# Side-chain changes in a minibinder against a Streptomyces protein

The target was a peptidoglycan binding-like domain-containing protein from Streptomyces.

Target sequence: MAQGPDDICNFTDSRPTLQRGSSGAAVQQAQCYLNQAIGAGLDEDGDFGRLTQSATRDFQRCAGIVVDGRIGAQTWSFLSFWANAPGAPFC

Starting minibinder: SMTTKEKLMLLSKLIIMALDGHENGMSEEKEKEYKRDMRILVKNINEEEVETYKRLVRIAAKNMSKEDAEVMEGVIEWMEELYEEKLQ

Computed backbone of the complex, before any changes:
């Protein structure tokens, strides 16, 4: 692991609520986390489309949290936790 | 023995149980499960993993309310306390 930041995904420090239709660097951050945490295979393009929503639901189901396809504080927290864990991806 | 993935899943379960229990109360059965699962996790981790899991939970806690972050911090504090008991 590099001696850089303590987070494997480094698009932005912003953690707004995201959902289908959201765009920008925070969406890239979420896509990066989803790719690391569960091997979602998303383009990290910053567009929260159908594939990002589906991956979000997959992650939520695997983590045992509310499955709503939206990224609020709890989903952000579990994404960052799982994405940075040794042995990722899971599920 | 437990794989790294199994340990992460168990820690995730413990955090979810602690948050839910803080919000809604924890039945006697759930409390026993929580304590049993924490002891299983601690039996299967080493010092490097204790430090890794503390770091991971602290990263995750940044996105939580102050109250929820304190609950999550409590989980890893108890994990570390049990680990230190194991070394004695």
């Amino acid at each position: 692991m590099a001696q850089g930041p303590d987070d494997i995904c480094n698009f932005t420090d912003s953690r707004p609520t995201l959902q289908r239709g959201s765009s920008g660097a925070a969406v890239q951050q979420a896509q990066c986390y989803l790719n690391q945490a569960i091997g979602a295979g998303l383009d990290e393009d910053g567009d929260f489309g159908r594939l990002t929503q589906s991956a979000t639901r997959d992650f939520q189901r695997c983590a045992g949290i509310v499955v709503d396809g939206r990224i609020g504080a709890q989903t952000w927290s579990f994404l960052s936790f799982w994405a940075n864990a040794p042995g990722a991806p899971f599920c | 023995s437990m794989t790294t993935k199994e340990k992460l899943m168990l820690l995730s379960k413990l955090i979810i149980m602690a948050l839910d229990g803080h919000e809604n109360g924890m039945s006697e059965e759930k409390e026993k499960e929580y304590k049993r699962d924490m002891r299983i996790l601690v039996k299967n981790i080493n010092e490097e993993e204790v430090e890794t899991y503390k770091r991971l939970v602290r990263i995750a806690a940044k996105n939580m309310s102050k109250e929820d972050a304190e609950v999550m911090e409590g989980v890893i504090e108890w994990m570390e306390e049990l680990y230190e008991e194991k070394l004695q």

Nothing was measured at the bench: all structures and effects on binding were computed predictions.

## N63S

The N63S variant was predicted to bind the target far more strongly than the starting design. In the binder's helix 3, Asn63 had rested against target Arg15, Trp76 and Ser77. Serine still touched Arg15 and Trp76 and formed hydrogen bonds to the target backbone at Ala73 and Ser77, while binder Ile59 reached target Ser80 and binder Met64 reached target Ala73. The smaller side chain probably let the helix settle closer. The change was carried forward.

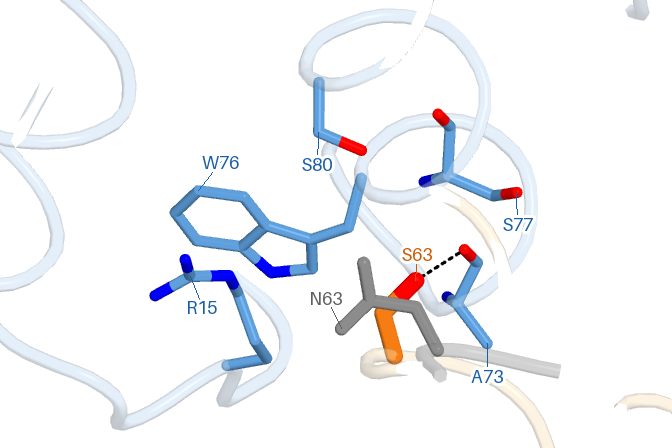
N63S with target Arg15, Ala73, Trp76, Ser77 and Ser80, showing the old side chain in gray, the new in orange and the target's residues in blue. Throughout, dashed lines are the polar contacts of just the one model drawn; the text goes by what most predictions agree on, which may be fewer bonds.

## R55Q

The R55Q substitution greatly reduced predicted affinity relative to the best design so far, and was not kept. Arg55, in binder helix 3, had lain against target Asp6. Glutamine made a hydrogen bond to that aspartate, but binder Ser63 lost its bonds to the target backbone and binder Ile59 left target Ser80. Removing a positive charge beside a carboxylate may have cost more than the new bond returned.

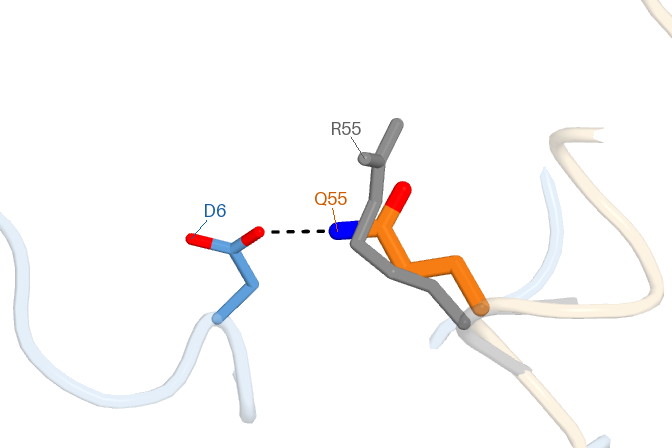
R55Q beside target Asp6.

## L56E

What L56E did to modelled binding was to reduce it sharply. Leu56, in binder helix 3, had nestled among target Phe81, Asn84 and Ala85. The glutamate variant could not be placed reliably on the target, so its contacts were unknown. A likely cause was the cost of stripping water from a charged group on a largely nonpolar patch.

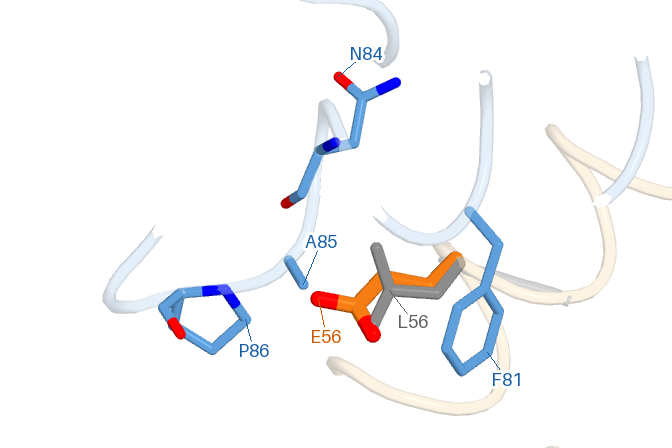
L56E laid onto the earlier design's pose, with target Phe81, Asn84, Ala85 and Pro86.

## M9H

Set against the best design so far, the M9H variant was far inferior in computed binding. Met9, in binder helix 1, had leaned on target Trp82, which histidine only grazed. The contact of binder Ile59 with target Ser80 and the bond from binder Ser63 to target Ala73 also disappeared. A shorter, polar ring was apparently a poor substitute for a flexible thioether beside the indole.

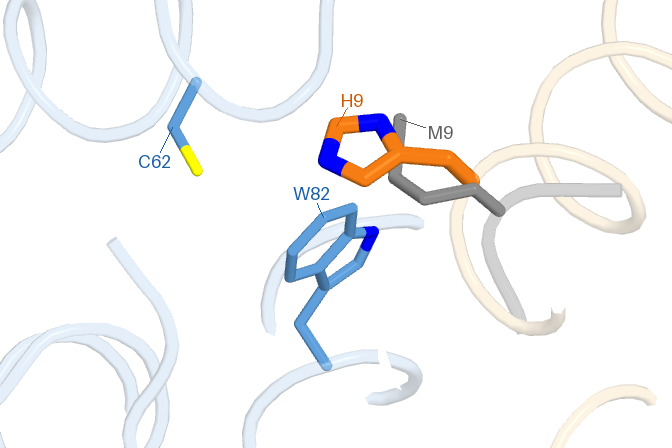
M9H with target Cys62 and Trp82.

## T52V

With T52V, the binder was expected to hold the target much less tightly. Threonine and valine, similar in shape, each touched target Pro86 from binder helix 3, yet farther along the helix Ile59 parted from target Ser80 and Ala60 from target Phe81. The hydroxyl may have helped to position the helix, but the local contacts did not explain so large a loss.

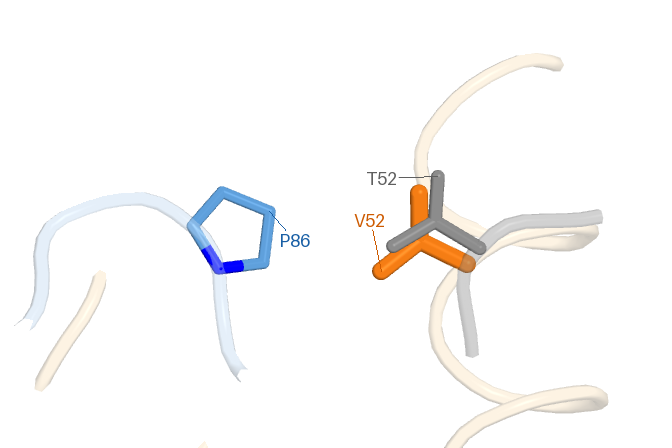
T52V beside target Pro86.

## L8K

The L8K variant seemed, in the prediction, to bind less strongly than the best design so far. From binder helix 1, Leu8 had occupied a hydrophobic cluster of target Phe81, Trp82, Ala85 and Phe90. Lysine kept Trp82 and Phe90 and hydrogen-bonded to the target backbone at Pro86 and Ala88, but gave up Phe81 and Ala85. Neighboring contacts shifted too, and the polar gains apparently did not repay the lost nonpolar packing.

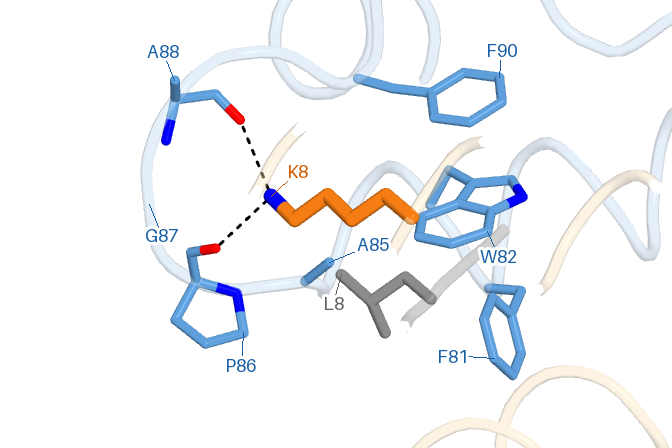
L8K among target Phe81, Trp82, Ala85, Pro86, Ala88 and Phe90.

## I59S

The I59S substitution lowered computed affinity by a wide margin. Ile59, in binder helix 3, had spanned target Ser80 and Asn84, whereas serine merely brushed target Gln3. New contacts from binder helix 1, including a hydrogen bond from Ser12 to target Trp82, did not compensate. The position appeared to need aliphatic bulk, even though its partners were polar residues.

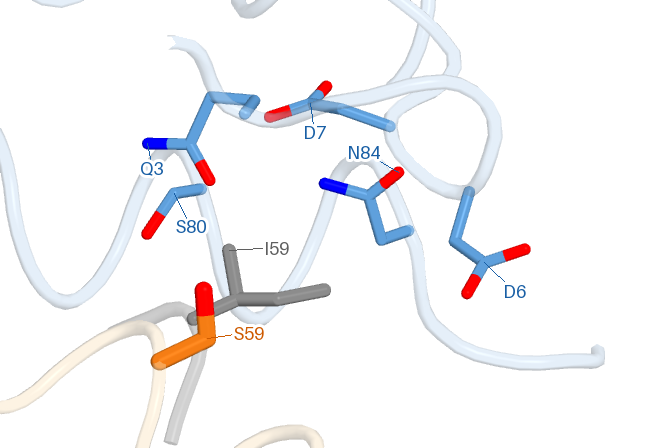
I59S with target Gln3, Ser80 and Asn84.

## M72I

The predicted effect of M72I was to weaken binding severely. Met72, in binder helix 4, had only skimmed target Ser77, and isoleucine made no lasting contact with the target. Binder Ser63 nevertheless lost its hydrogen bonds to the target backbone, and binder Ile59 left target Ser80. Methionine may have supported helix 3 in a way that a β-branched residue could not.

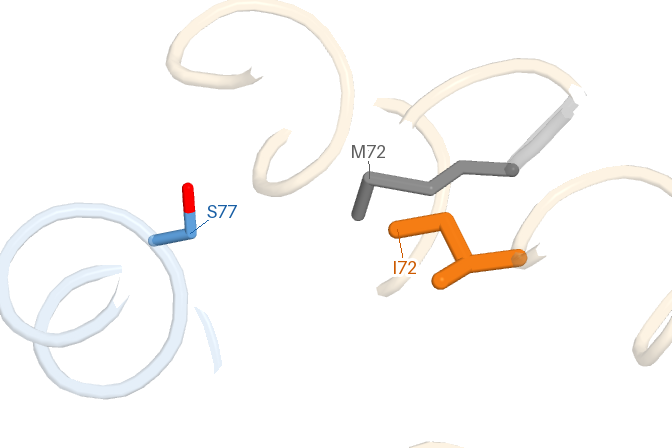
M72I near target Ser77.

## L56A

Compared with the best design so far, the L56A variant showed much poorer predicted binding. Alanine still touched target Phe81 and Asn84 but no longer reached Ala85. Elsewhere on binder helix 3, Ile59 lost target Ser80, and Ser63 lost target Arg15 and Ala73. Together with the glutamate result, this suggested that position 56 needed both size and nonpolar character.

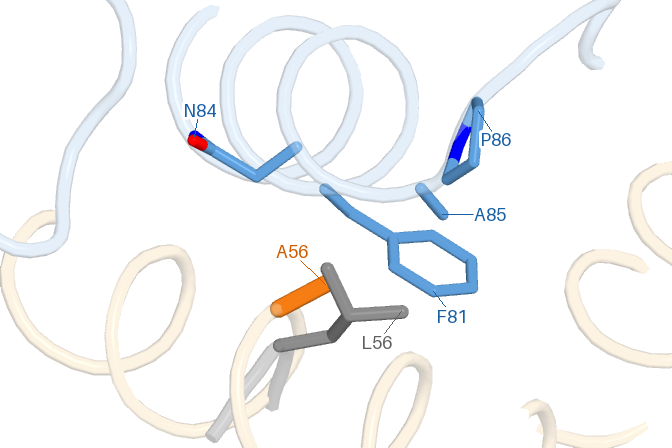
L56A with target Phe81, Asn84, Ala85 and Pro86.

## I15F

With I15F, the modelled binder appeared to bind about as tightly as before, and the change was not kept. Ile15, in binder helix 1, had had no consistent partner on the target. Phenylalanine reached target Phe78 and Phe81, but binder Ser12 lost target Phe78 and binder Ile59 lost target Ser80. The benefit of aromatic packing may have been offset by the adjustments needed to accommodate a rigid ring.

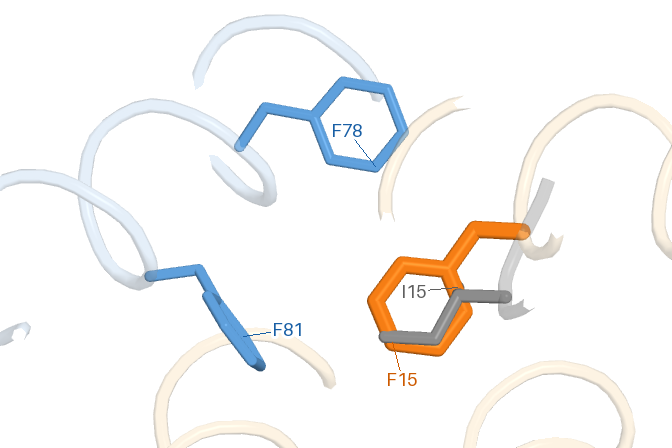
I15F beside target Phe78 and Phe81.

## I15V

The I15V variant was predicted to bind far less strongly than the best design so far. Although smaller than isoleucine, valine touched target Phe81, while binder Ser63 lost its bonds to the target backbone and binder Ile59 left target Ser80. The binder may have shifted toward the short side chain at the expense of helix 3.

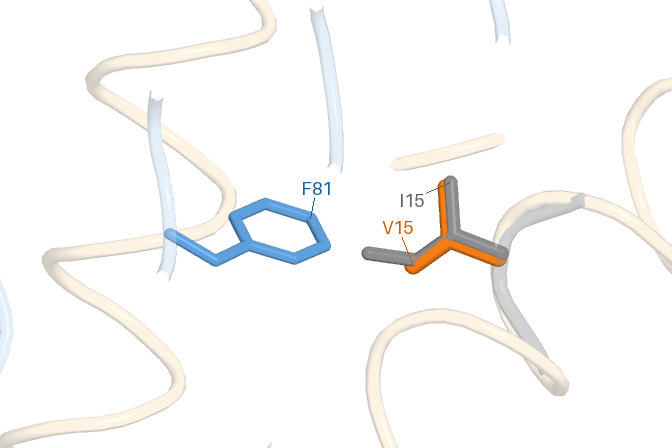
I15V beside target Phe81, with the old binder laid onto the new pose.

## S63E

The S63E substitution cut predicted affinity steeply. Glutamate lay against target Arg15, Trp76 and Ser77 but lacked serine's hydrogen bonds to the backbone. Binder Ile59 lost target Ser80 and Asn84, and binder Ala60 lost target Phe81. Whatever its attraction to the arginine, glutamate, like the original asparagine, was probably too large to let helix 3 sit close.

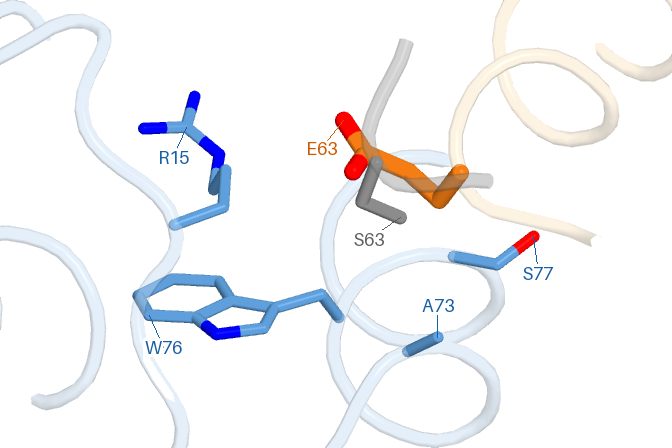
S63E with target Arg15, Ala73, Trp76 and Ser77.

## I16V

What I16V did to computed binding was to diminish it greatly. Either residue touched target Phe78 from binder helix 1. With valine, binder Ile15 also met that ring and binder Ser12 hydrogen-bonded to target Trp82, but binder Ile59 left target Ser80. Trimming the side chain may have loosened the fit, though the contacts did not account for the size of the effect.

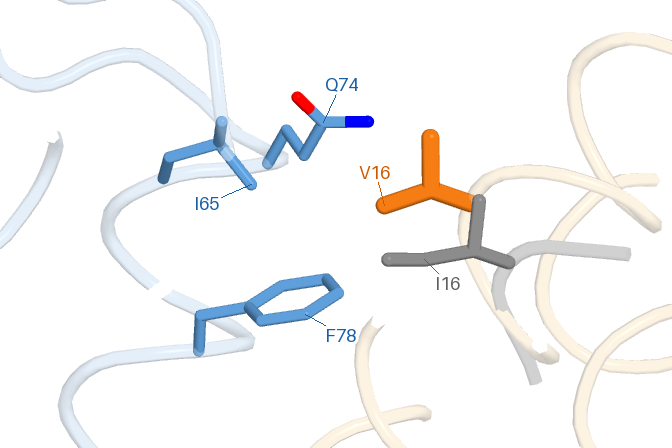
I16V with target Ile65, Gln74 and Phe78.

## I59L

Set against the best design so far, the I59L variant was inferior in modelled binding. Leucine preserved isoleucine's contacts with target Ser80 and Asn84, but the adjacent binder Ala60 lost target Phe81. The penalty was milder than with serine, suggesting that bulk supplied part of what the position needed and that isoleucine's branching refined the fit.

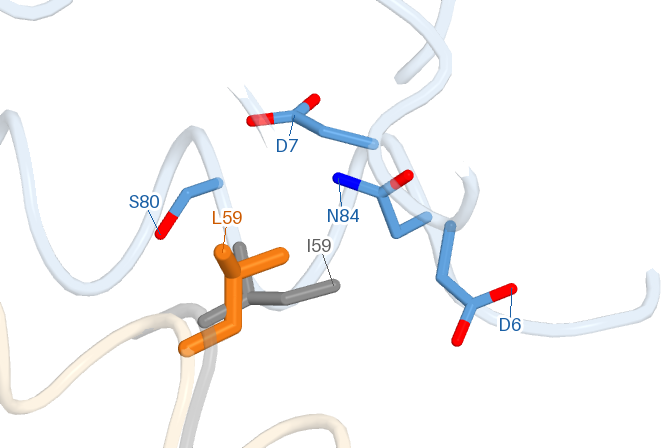
I59L with target Asp6, Asp7, Ser80 and Asn84.

## M64H

With M64H, the binder was expected to bind much less tightly. Met64, in the binder loop after helix 3, had covered target Ala73 and Ser77, whereas histidine found no stable partner. Binder helix 1 was disturbed as well: Lys5 moved from target Phe90 to Cys62 and Trp82, Leu8 lost target Phe81, and Met9 lost target Trp82. The flexible methionine may have helped to fix the orientation of the whole binder.

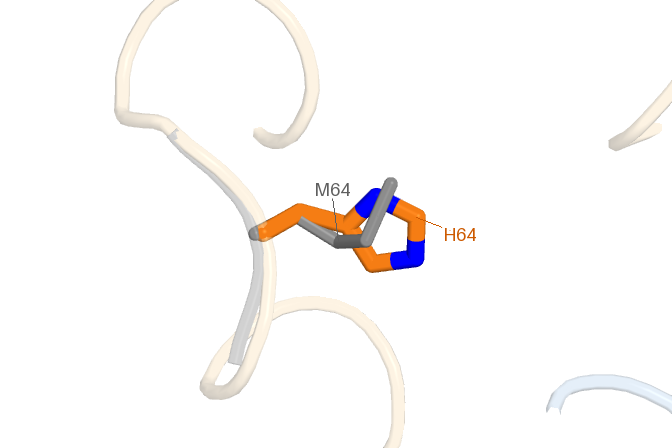
M64H with the old binder laid onto the new pose and no target residue near enough to draw.

## I15M

The I15M variant was predicted to bind more strongly than the best design so far. Where isoleucine had made no regular contact, methionine reached target Phe78 and Phe81, and binder Ser12 also met Phe81. Binder Ser63 gained packing against target Ser77 while losing Arg15 and its bond to Ala73, and binder Ala60 left target Phe81. A long, unbranched side chain probably adapted to the aromatic surface better than rigid phenylalanine or the shorter, branched isoleucine and valine. The change was carried forward with N63S.

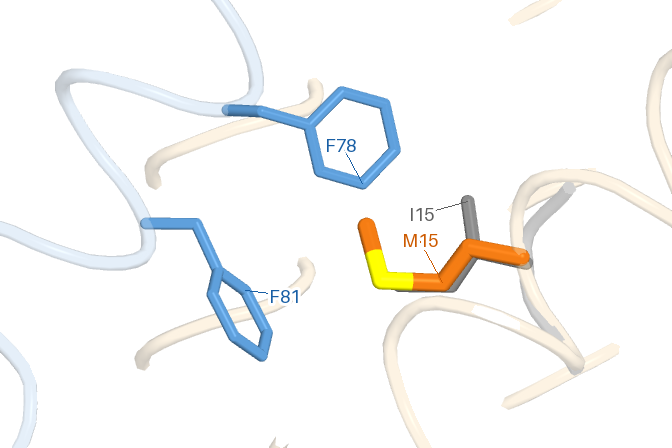
I15M beside target Phe78 and Phe81.

## L11Y

The L11Y substitution reduced predicted affinity relative to the best design so far, which now contained Met15. In binder helix 1, tyrosine touched target Phe81 as leucine had. The neighboring binder Ser12 lost that ring and gained a hydrogen bond to target Trp82, and binder Ile16 reached target Ile65. The larger, more polar side chain may have crowded the packing around target Phe81, and it was not kept.

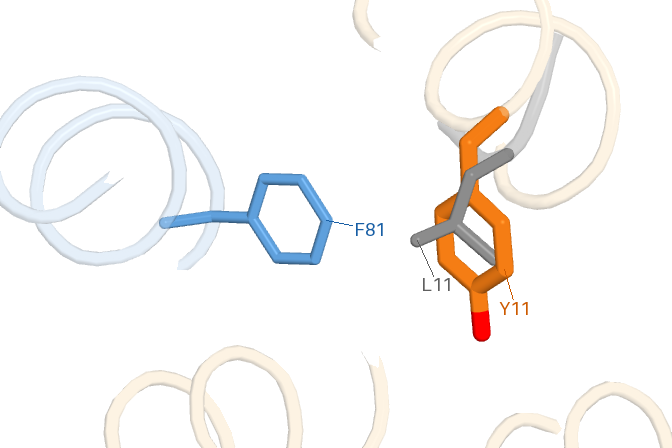
L11Y beside target Phe81.

## L8I

What L8I did to modelled binding was essentially nothing. Isoleucine kept leucine's contacts with target Phe81, Ala85 and Phe90 and exchanged Trp82 for Pro86. Binder Thr4 and Lys5 gained contacts with target Pro86 and Gly87, respectively, while binder Met9 lost target Trp82 and binder Ser12 lost target Phe78. The cluster seemed to accept either aliphatic isomer more readily than lysine. Leucine was retained.

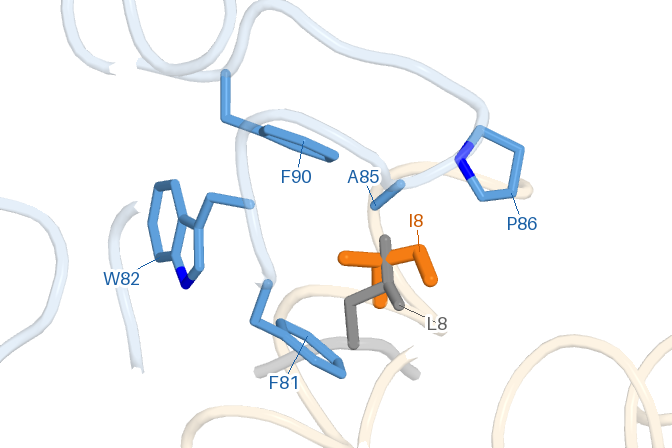
L8I among target Phe81, Trp82, Ala85, Pro86 and Phe90.

## The resulting design

The best design overall combined N63S and I15M. It was predicted to bind far better than the starting design, and its interface was modelled with confidence.

Final sequence: SMTTKEKLMLLSKLMIMALDGHENGMSEEKEKEYKRDMRILVKNINEEEVETYKRLVRIAAKSMSKEDAEVMEGVIEWMEELYEEKLQ

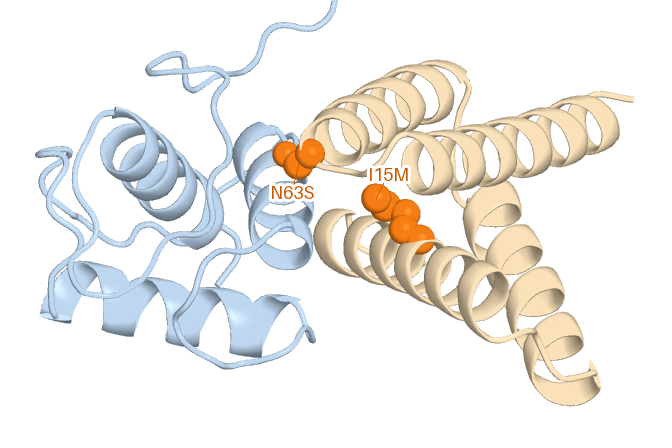
The whole final complex, with the target in pale blue, the binder in pale orange and the side chains from N63S and I15M as orange spheres.

## What the target wanted from a binder

The predictions favored nonpolar, nonaromatic side chains from binder helix 1 against target Phe78, Phe81, Trp82 and Phe90. These were leucine or isoleucine at binder position 8, methionine at 9 and 15, leucine at 11 and isoleucine at 16. Aromatic replacements in this helix brought no predicted gain.

On binder helix 3, they favored Leu56 against target Phe81, Asn84 and Ala85, Ile59 across target Ser80 and Asn84, and a small serine at 63 beside target Trp76 and Ser77. Binder Ala60 completed this face with a backbone hydrogen bond to target Ser77. At the margins, binder Thr52, Arg55, Met64 and Met72 were each strongly preferred to the single alternative tried.

The predictions argued against placing charge at binder positions 8 and 56, shortening the side chains at 15, 16, 56 and 59, enlarging the one at 63, and replacing Met9 or Met64 with histidine. An added hydrogen bond or contact was no guarantee of better predicted binding, and many of the poorest variants had gained one while losing part of the fit of helix 3 against the target.